The target was the copper chaperone CopZ from Flavobacteriaceae.

Target sequence: MRTTVIINNLQCENCKNLLDTEIQKVSGISNLDIDIATKSISFDYKTHNAMEGLRMHLKAIGYPITKDPSIIKEDLKNVNSPQKEKVVTNK

Starting binder, a 75-residue minibinder: SLERRIESFALFLVEFAGKVTEKTYKKVLKAIKKNLKGEPKALTKELVKILGLSPEQEKIAKDNVRDFLDFVKKS

The two are predicted to dock like this:
């Protein structure tokens, strides 16, 4: 499975080199493409848990994912979930 | 938190299957919680039933279920 996410802190070549090194440490992530112009990374992930592992690692090193293609939120926000709206940002 | 990861996984599964409804999400969430300490095969079978998964989708779901439950055991 492949996706593209936005990292607002992705601003320079040093940031790109750090991300390239750090993301290679994350199990289940491959085919990484880093684009400074759009502040985005594109990658293949083997499982949803690998994607969540990447999210946690990026947050820990100060490069949190700030926007990703997410689920449809409006109908699902009313289902016993306090979870906010990541879905609304991708619709 | 584990609750957050369960909810995130449930959302992924309904979107992956193209069955994004409140009712389907609740069923998937319940199935995950019921099977947290169970075998990956048991949860996968429930998900096939709830989501109407094709054989190809089932293969992907099986890998995701196994990986998620392994994470839960480590936590």
């Amino acid at each position: 499975m492949r996706t593209t996410v936005i990292i607002n802190n992705l601003q320079c070549e040093n940031c790109k080199n750090l991300l390239d090194t750090e993301i290679q440490k994350v199990s289940g992530i491959s085919n990484l493409d880093i684009d400074i112009a759009t502040k985005s990374i594109s990658f293949d992930y083997k499982t949803h848990n690998a994607m969540e592992g990447l999210r946690m690692h990026l947050k820990a090193i100060g490069y949190p994912i700030t926007k990703d293609p997410s689920i449809i939120k409006e109908d699902l926000k009313n289902v016993n979930s306090p979870q906010k709206e990541k879905v609304v940002t991708n619709k | 938190s584990l609750e957050r990861r369960i909810e995130s996984f449930a959302l992924f599964l309904v979107e992956f299957a193209g069955k994004v409804t409140e009712k389907t999400y609740k069923k998937v969430l319940k199935a995950i919680k019921k099977n947290l300490k169970g075998e990956p095969k048991a949860l996968t079978k429930e998900l096939v039933k709830i989501l109407g998964l094709s054989p190809e989708q089932e293969k992907i779901a099986k890998d995701n279920v196994r990986d998620f439950l392994d994470f839960v055991k480590k936590s």

All structures and effects on binding described here were inferred by computation, and none was measured.

## Round 1: E22Y

E22, in the binder's second helix, only grazed the target's L76 and V79. Given E22Y, the variant was expected to far surpass the starting design in binding. The tyrosine lay against target L76 and K77, and the binder settled into a different position, where its L11 reached target I72 and its Y25 reached K73. An aromatic ring probably covered the leucine and the lysine's hydrocarbon stem better than a charged glutamate could. This variant became the baseline.

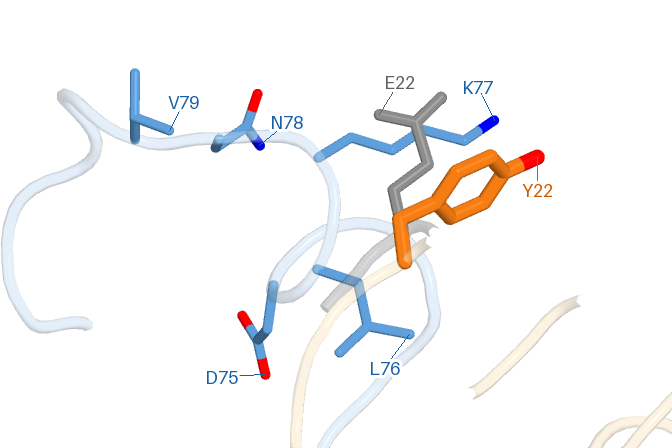
E22Y beside target L76, K77 and V79, with the old side chain gray, the new one orange and target residues blue. Each close-up shows one of several predicted models, with close polar atoms joined by dashes; the text goes by what most predictions agree on, which may be fewer bonds.

## Round 2: V20S/D67L

The binder's loop residue V20 rested on target L76, while D67, in the fourth helix, lay against target T47 and hydrogen-bonded to it. Under V20S/D67L, predicted affinity fell sharply. No reliable complex emerged. The pair gave up a nonpolar contact and a hydrogen-bonding group together, so their shares of the loss could not be separated.

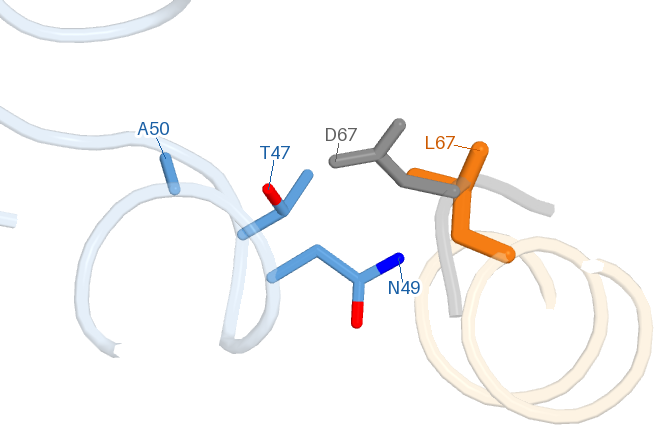
D67L with target T47, N49 and A50.

## Round 3: Y25F/N64L

Binder Y25, in the second helix, leaned on target K73 and L76. N64, in the fourth, touched target T47 and hydrogen-bonded to the backbone of H48. The main point about Y25F/N64L was that it greatly weakened the modelled interaction. The binder could not be placed with confidence. Both replacements removed polar groups, and losing the asparagine's backbone bond was a plausible cause, though not an isolated one.

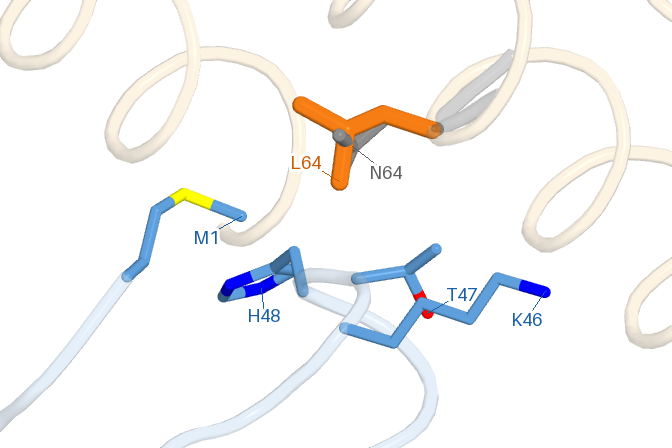
N64L overlaid on the baseline's pose, near target K46, T47 and H48.

## Round 4: N64H

Here the binder's N64, with its contact to target T47 and its bond to the H48 backbone, was replaced alone. The N64H variant was predicted to be a much weaker binder than the baseline. Its placement was uncertain. Histidine can form hydrogen bonds, but its ring is bulkier and presents them at other angles. A backbone partner has little freedom to adjust, so the site probably depended on asparagine's particular geometry.

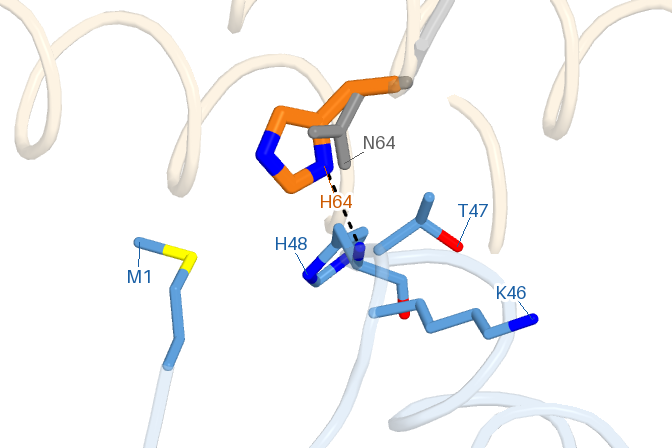
N64H with target K46, T47 and H48.

## Round 5: D67L

The only replacement was at binder D67, which touched and hydrogen-bonded to target T47. Carrying D67L, the binder fell far behind the baseline in computed binding. Leucine still met T47, and a hydrogen bond involving backbone formed with target N49, but the binder moved. Its F12 gained target Y45 and T47, while its L11 and E15 lost target I71 and its F71 lost N49. In this setting, the new contacts apparently did not repay the lost T47 bond and the rearrangement.

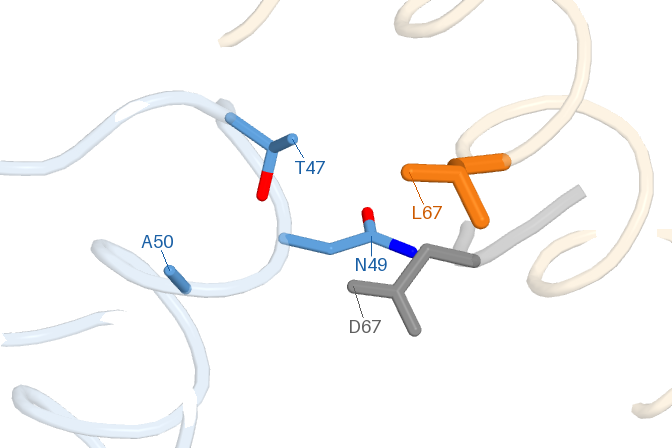
D67L beside target T47, N49 and A50.

## Round 6: N64D/F71D

Binder N64 bonded to the target's H48 backbone beside T47, and F71, further along the fourth helix, rested against target N49. Given N64D/F71D, the variant was expected to fall far short of the baseline in binding. It had no trustworthy pose. Aspartate resembles asparagine in shape but lacks its hydrogen-bond donor, which may have mattered at position 64. The simultaneous exchange of a ring for a charge at 71 left the cause open.

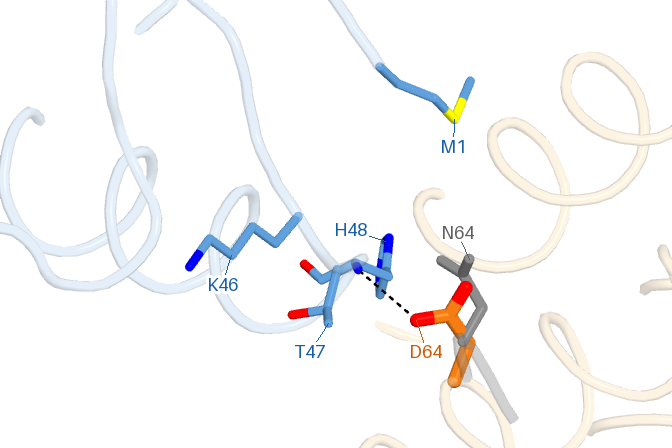
N64D with target K46, T47 and H48.

## Round 7: F9Y

F9, in the binder's first helix, lay against target H48. Under F9Y, predicted affinity dropped steeply. Yet tyrosine kept the H48 contact, and others appeared: binder V20 touched target I71, N64 hydrogen-bonded to the target's K46 backbone, and D67 bonded to N49. The contacts did not explain the loss, and the baseline kept its phenylalanine.

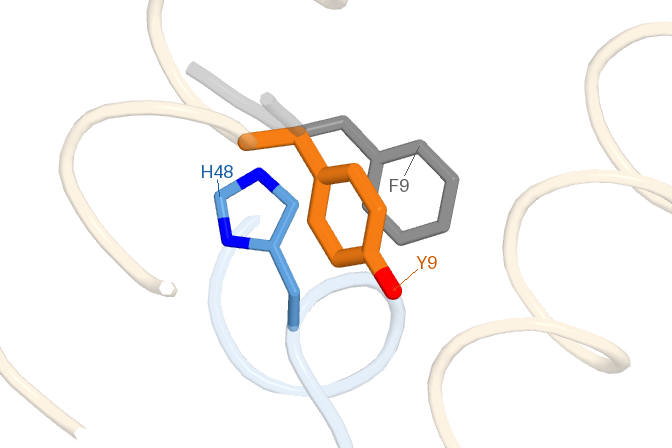
F9Y with target H48.

## Round 8: E7H/F71Y

Binder E7, in the first helix, formed a salt bridge with target K73, and binder F71 touched target N49. What mattered about E7H/F71Y was that it severely weakened the predicted interaction. No dependable arrangement of the two chains was found. Histidine could not supply the negative charge that paired with the lysine, a likely cost, although the added hydroxyl at 71 may also have contributed.

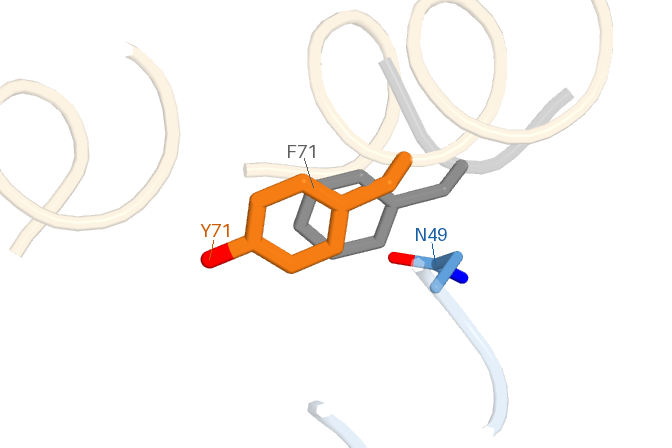
F71Y with target N49.

## Round 9: R4Y/V20S/K37Y

Neither R4, in the binder's first helix, nor K37, in a loop, had a consistent target partner, while V20 sat against target L76. The R4Y/V20S/K37Y variant was predicted to be a stronger binder than the baseline. Y4 hydrogen-bonded to target E52, S20 only brushed L76, and Y37 made no lasting contact. The new bond offered the most visible explanation, but this round could not apportion credit. It did show that serine at 20 could be tolerated. All three replacements entered the baseline.

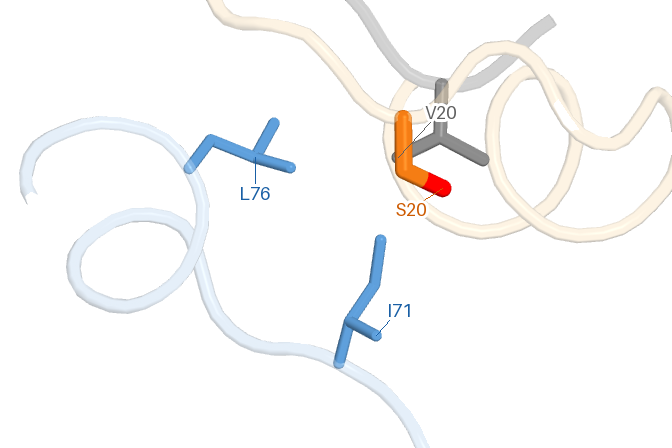
V20S with target I71 and L76.

## Round 10: E7Q

Binder E7 still formed its salt bridge with target K73. With E7Q, the binder was computed to perform far worse than the baseline. Glutamine found no stable partner and the binder changed position, its L11 leaving K73 and its Y22 leaving target L76 and K77. Because glutamine keeps glutamate's size but not its charge, the charge pair probably helped hold the neighboring nonpolar contacts in register.

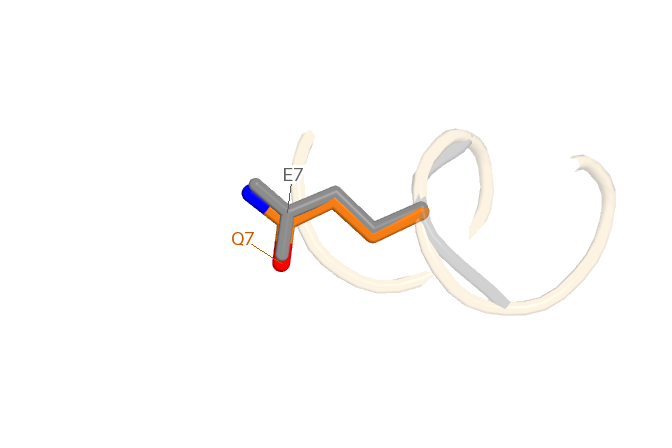
E7Q with the old binder overlaid on the new pose, and no target residue near enough to be drawn.

## Round 11: S8L

S8, in the binder's first helix, hydrogen-bonded to target H48 and E52, fitted closely against E52, and also had a backbone-mediated bond with H48. Given S8L, the variant was expected to bind far less well than the baseline. No convincing complex was obtained. Leucine removed the hydroxyl and added nonpolar bulk between two polar partners, so both lost bonds and crowding were plausible causes.

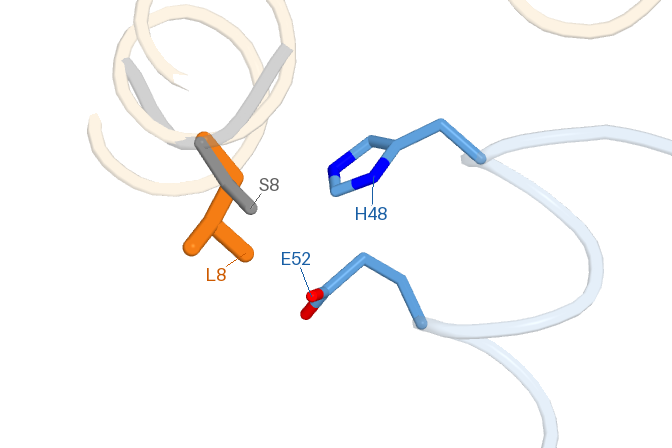
S8L overlaid on the baseline's pose, beside target H48 and E52.

## Round 12: D67L/F71W

In the binder's fourth helix, D67 touched and hydrogen-bonded to target T47, and F71 lay on target N49. Under D67L/F71W, predicted affinity rose. L67 kept contact with T47 without the hydrogen bond, and W71 had no persistent target partner. Binder F12 gained target T47 and F16 gained M1, while a backbone-mediated bond to H48 passed from S8 to F9. Binder L11 lost target K73.

D67L had fared badly in round 5, so its effect seemed to depend on its surroundings. Tryptophan may have helped reseat the binder's helices, but the round 9 replacements were also present now, and W71 could not be credited alone. The pair was carried forward in the new baseline.

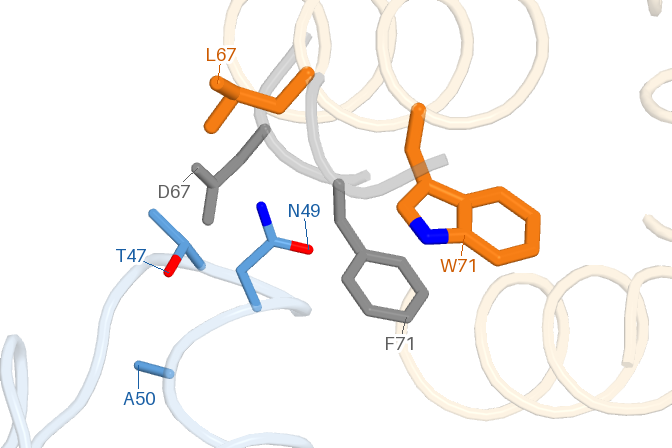
D67L/F71W with target T47, N49 and A50.

## Round 13: Y4F/F16L/L67F

Binder Y4 hydrogen-bonded to target E52 and lay against both E52 and P69. F16, in the first helix, touched target M1, and L67 touched T47. The essential result for Y4F/F16L/L67F was a large weakening of the modelled interaction. The binding position was left unresolved. A missing hydroxyl at 4, a smaller side chain at 16 and a larger one at 67 could each have disturbed the fit.

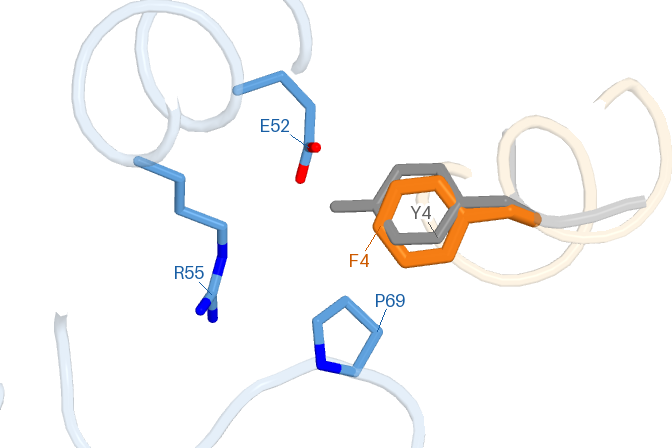
Y4F overlaid on the baseline's pose, near target E52, R55 and P69.

## Round 14: Y4R

This replacement restored the starting arginine at binder position 4, where tyrosine bonded to target E52 and covered P69. The Y4R variant was predicted to be a far weaker binder than the baseline. Arginine made a salt bridge with E52 but came close to the like-charged target R55. Binder S8 and L11 lost target P69 and F16 lost M1, although L67 gained a backbone hydrogen bond to N49. Tyrosine probably suited this patch because it could bond to the acid and cover the proline without repelling R55.

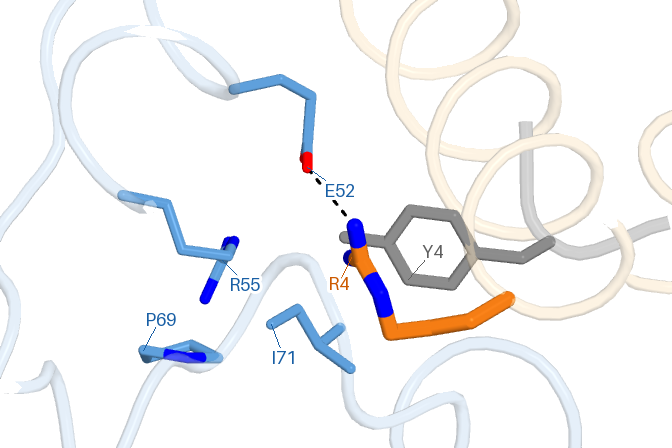
Y4R with target E52, R55, P69 and I71.

## Round 15: E7Y

The salt bridge from binder E7 to target K73 remained in the baseline. Bearing E7Y, the binder trailed the baseline by a wide margin in computed binding. It could not be positioned reliably. A ring can lie along a lysine's stem but cannot balance its charge. Together with the histidine and glutamine variants, this suggested that position 7 needed an acid.

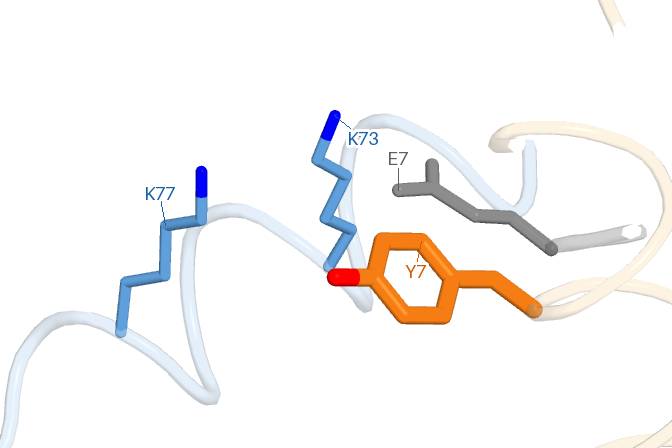
E7Y with target K73 and K77.

## Round 16: F16D/T21L

Binder F16 rested against target M1, and the loop residue T21 made only glancing contact with target L76. Given F16D/T21L, the variant was expected to fall well short of the baseline in binding, a large loss. The model gave no credible pose. A charged aspartate would be a poor partner for methionine's nonpolar side chain, though an effect of leucine on the loop could not be excluded.

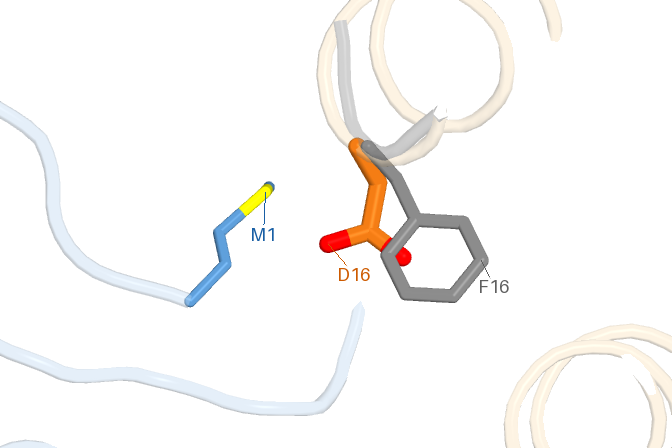
F16D overlaid on the baseline's pose, beside target M1.

## Round 17: F12L/F16L/L67M

F12, in the binder's first helix, nestled among target M1, Y45, T47 and H48. Binder F16 also touched M1, and L67 touched T47. Under F12L/F16L/L67M, predicted affinity declined sharply. The complex was too uncertain to reveal new contacts. All three side chains stayed nonpolar, which suggested that shape mattered too: leucines may have underfilled the space taken by two rings. No replacement was isolated.

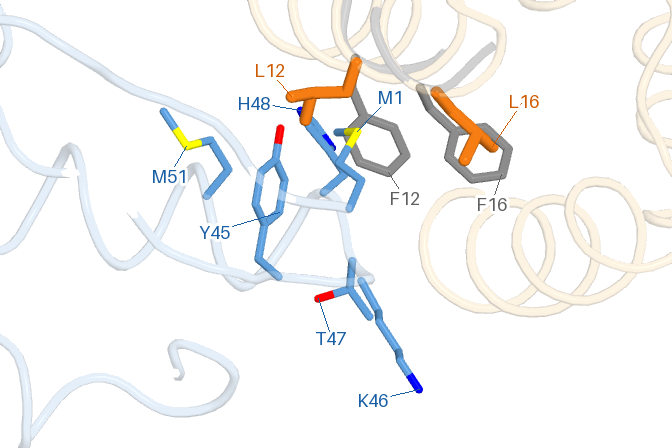
F12L/F16L overlaid on the baseline's pose, among target M1, Y45, T47, H48 and M51.

## Round 18: R5A/F9L/Y22R

In the binder's first helix, R5 hydrogen-bonded to target N49, and F9 lay against H48 with a backbone-mediated bond to it. Binder Y22 covered target L76 and K77. The notable thing about R5A/F9L/Y22R was how greatly it weakened the predicted interaction. No well-defined pose remained. The variant removed a hydrogen-bond donor and two rings and put a positive charge near the target's lysines, any of which could have contributed.

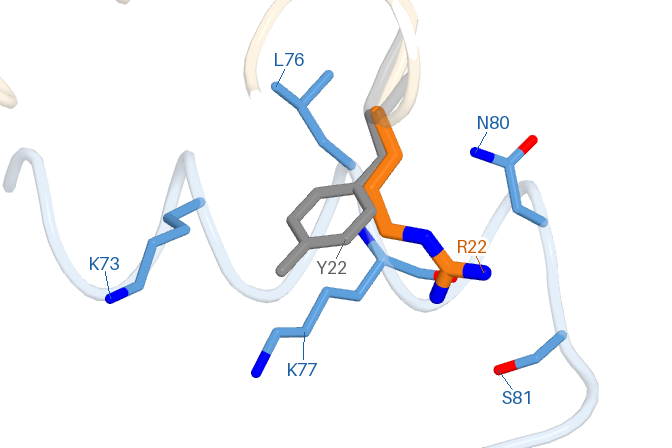
Y22R overlaid on the baseline's pose, near target K73, L76, K77 and N80.

## The final design and what CopZ favored

The best design came from round 12 and carried R4Y/V20S/E22Y/K37Y/D67L/F71W. Its interface was modelled with confidence, and it was predicted to bind far better than the starting design.

Final sequence: SLEYRIESFALFLVEFAGKSTYKTYKKVLKAIKKNLYGEPKALTKELVKILGLSPEQEKIAKDNVRLFLDWVKKS

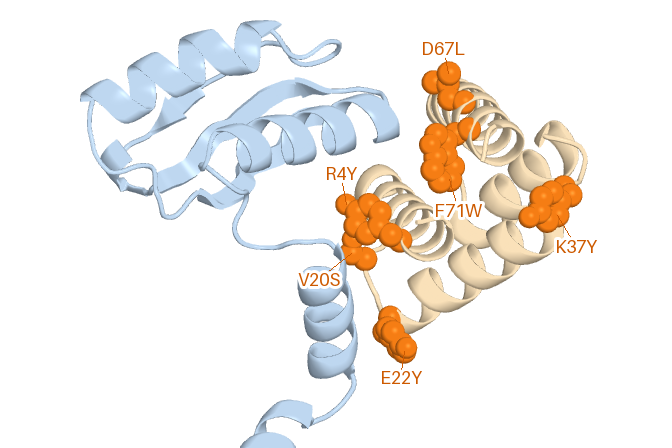
The whole final complex, with the target pale blue, the binder pale orange and side chains that differ from the start as orange spheres.

The predictions favored a first helix that matched polar partners closely. Binder position 4 suited tyrosine, bonding to target E52 and covering P69. Position 7 called for a negative charge opposite K73, and position 8 for a small hydroxyl-bearing side chain between H48 and E52. Binder R5 bonded to target N49, E15 bonded to T3, and L11 lay on P69 and I72, though these three were never tested singly.

Aromatic rings supplied much of the remaining surface: binder F9 on target H48, F12 among M1, Y45, T47 and H48, F16 on M1, and Y22 and Y25 along the helix bearing K73, L76 and K77. Single replacements supported phenylalanine at 9 and tyrosine at 22, while the evidence for the others came from combinations. In the fourth helix, the predictions favored asparagine at 64, bonding to the target's K46 and H48 backbone. Leucine at 67, against T47, was favored only alongside W71 and the round 9 replacements.

The modelled results argued against a positive charge near target R55, a neutral residue at binder position 7, nonpolar bulk at 8, a hydroxyl on the ring at 9, substitutes for asparagine at 64, and combinations that stripped rings from 12 and 16.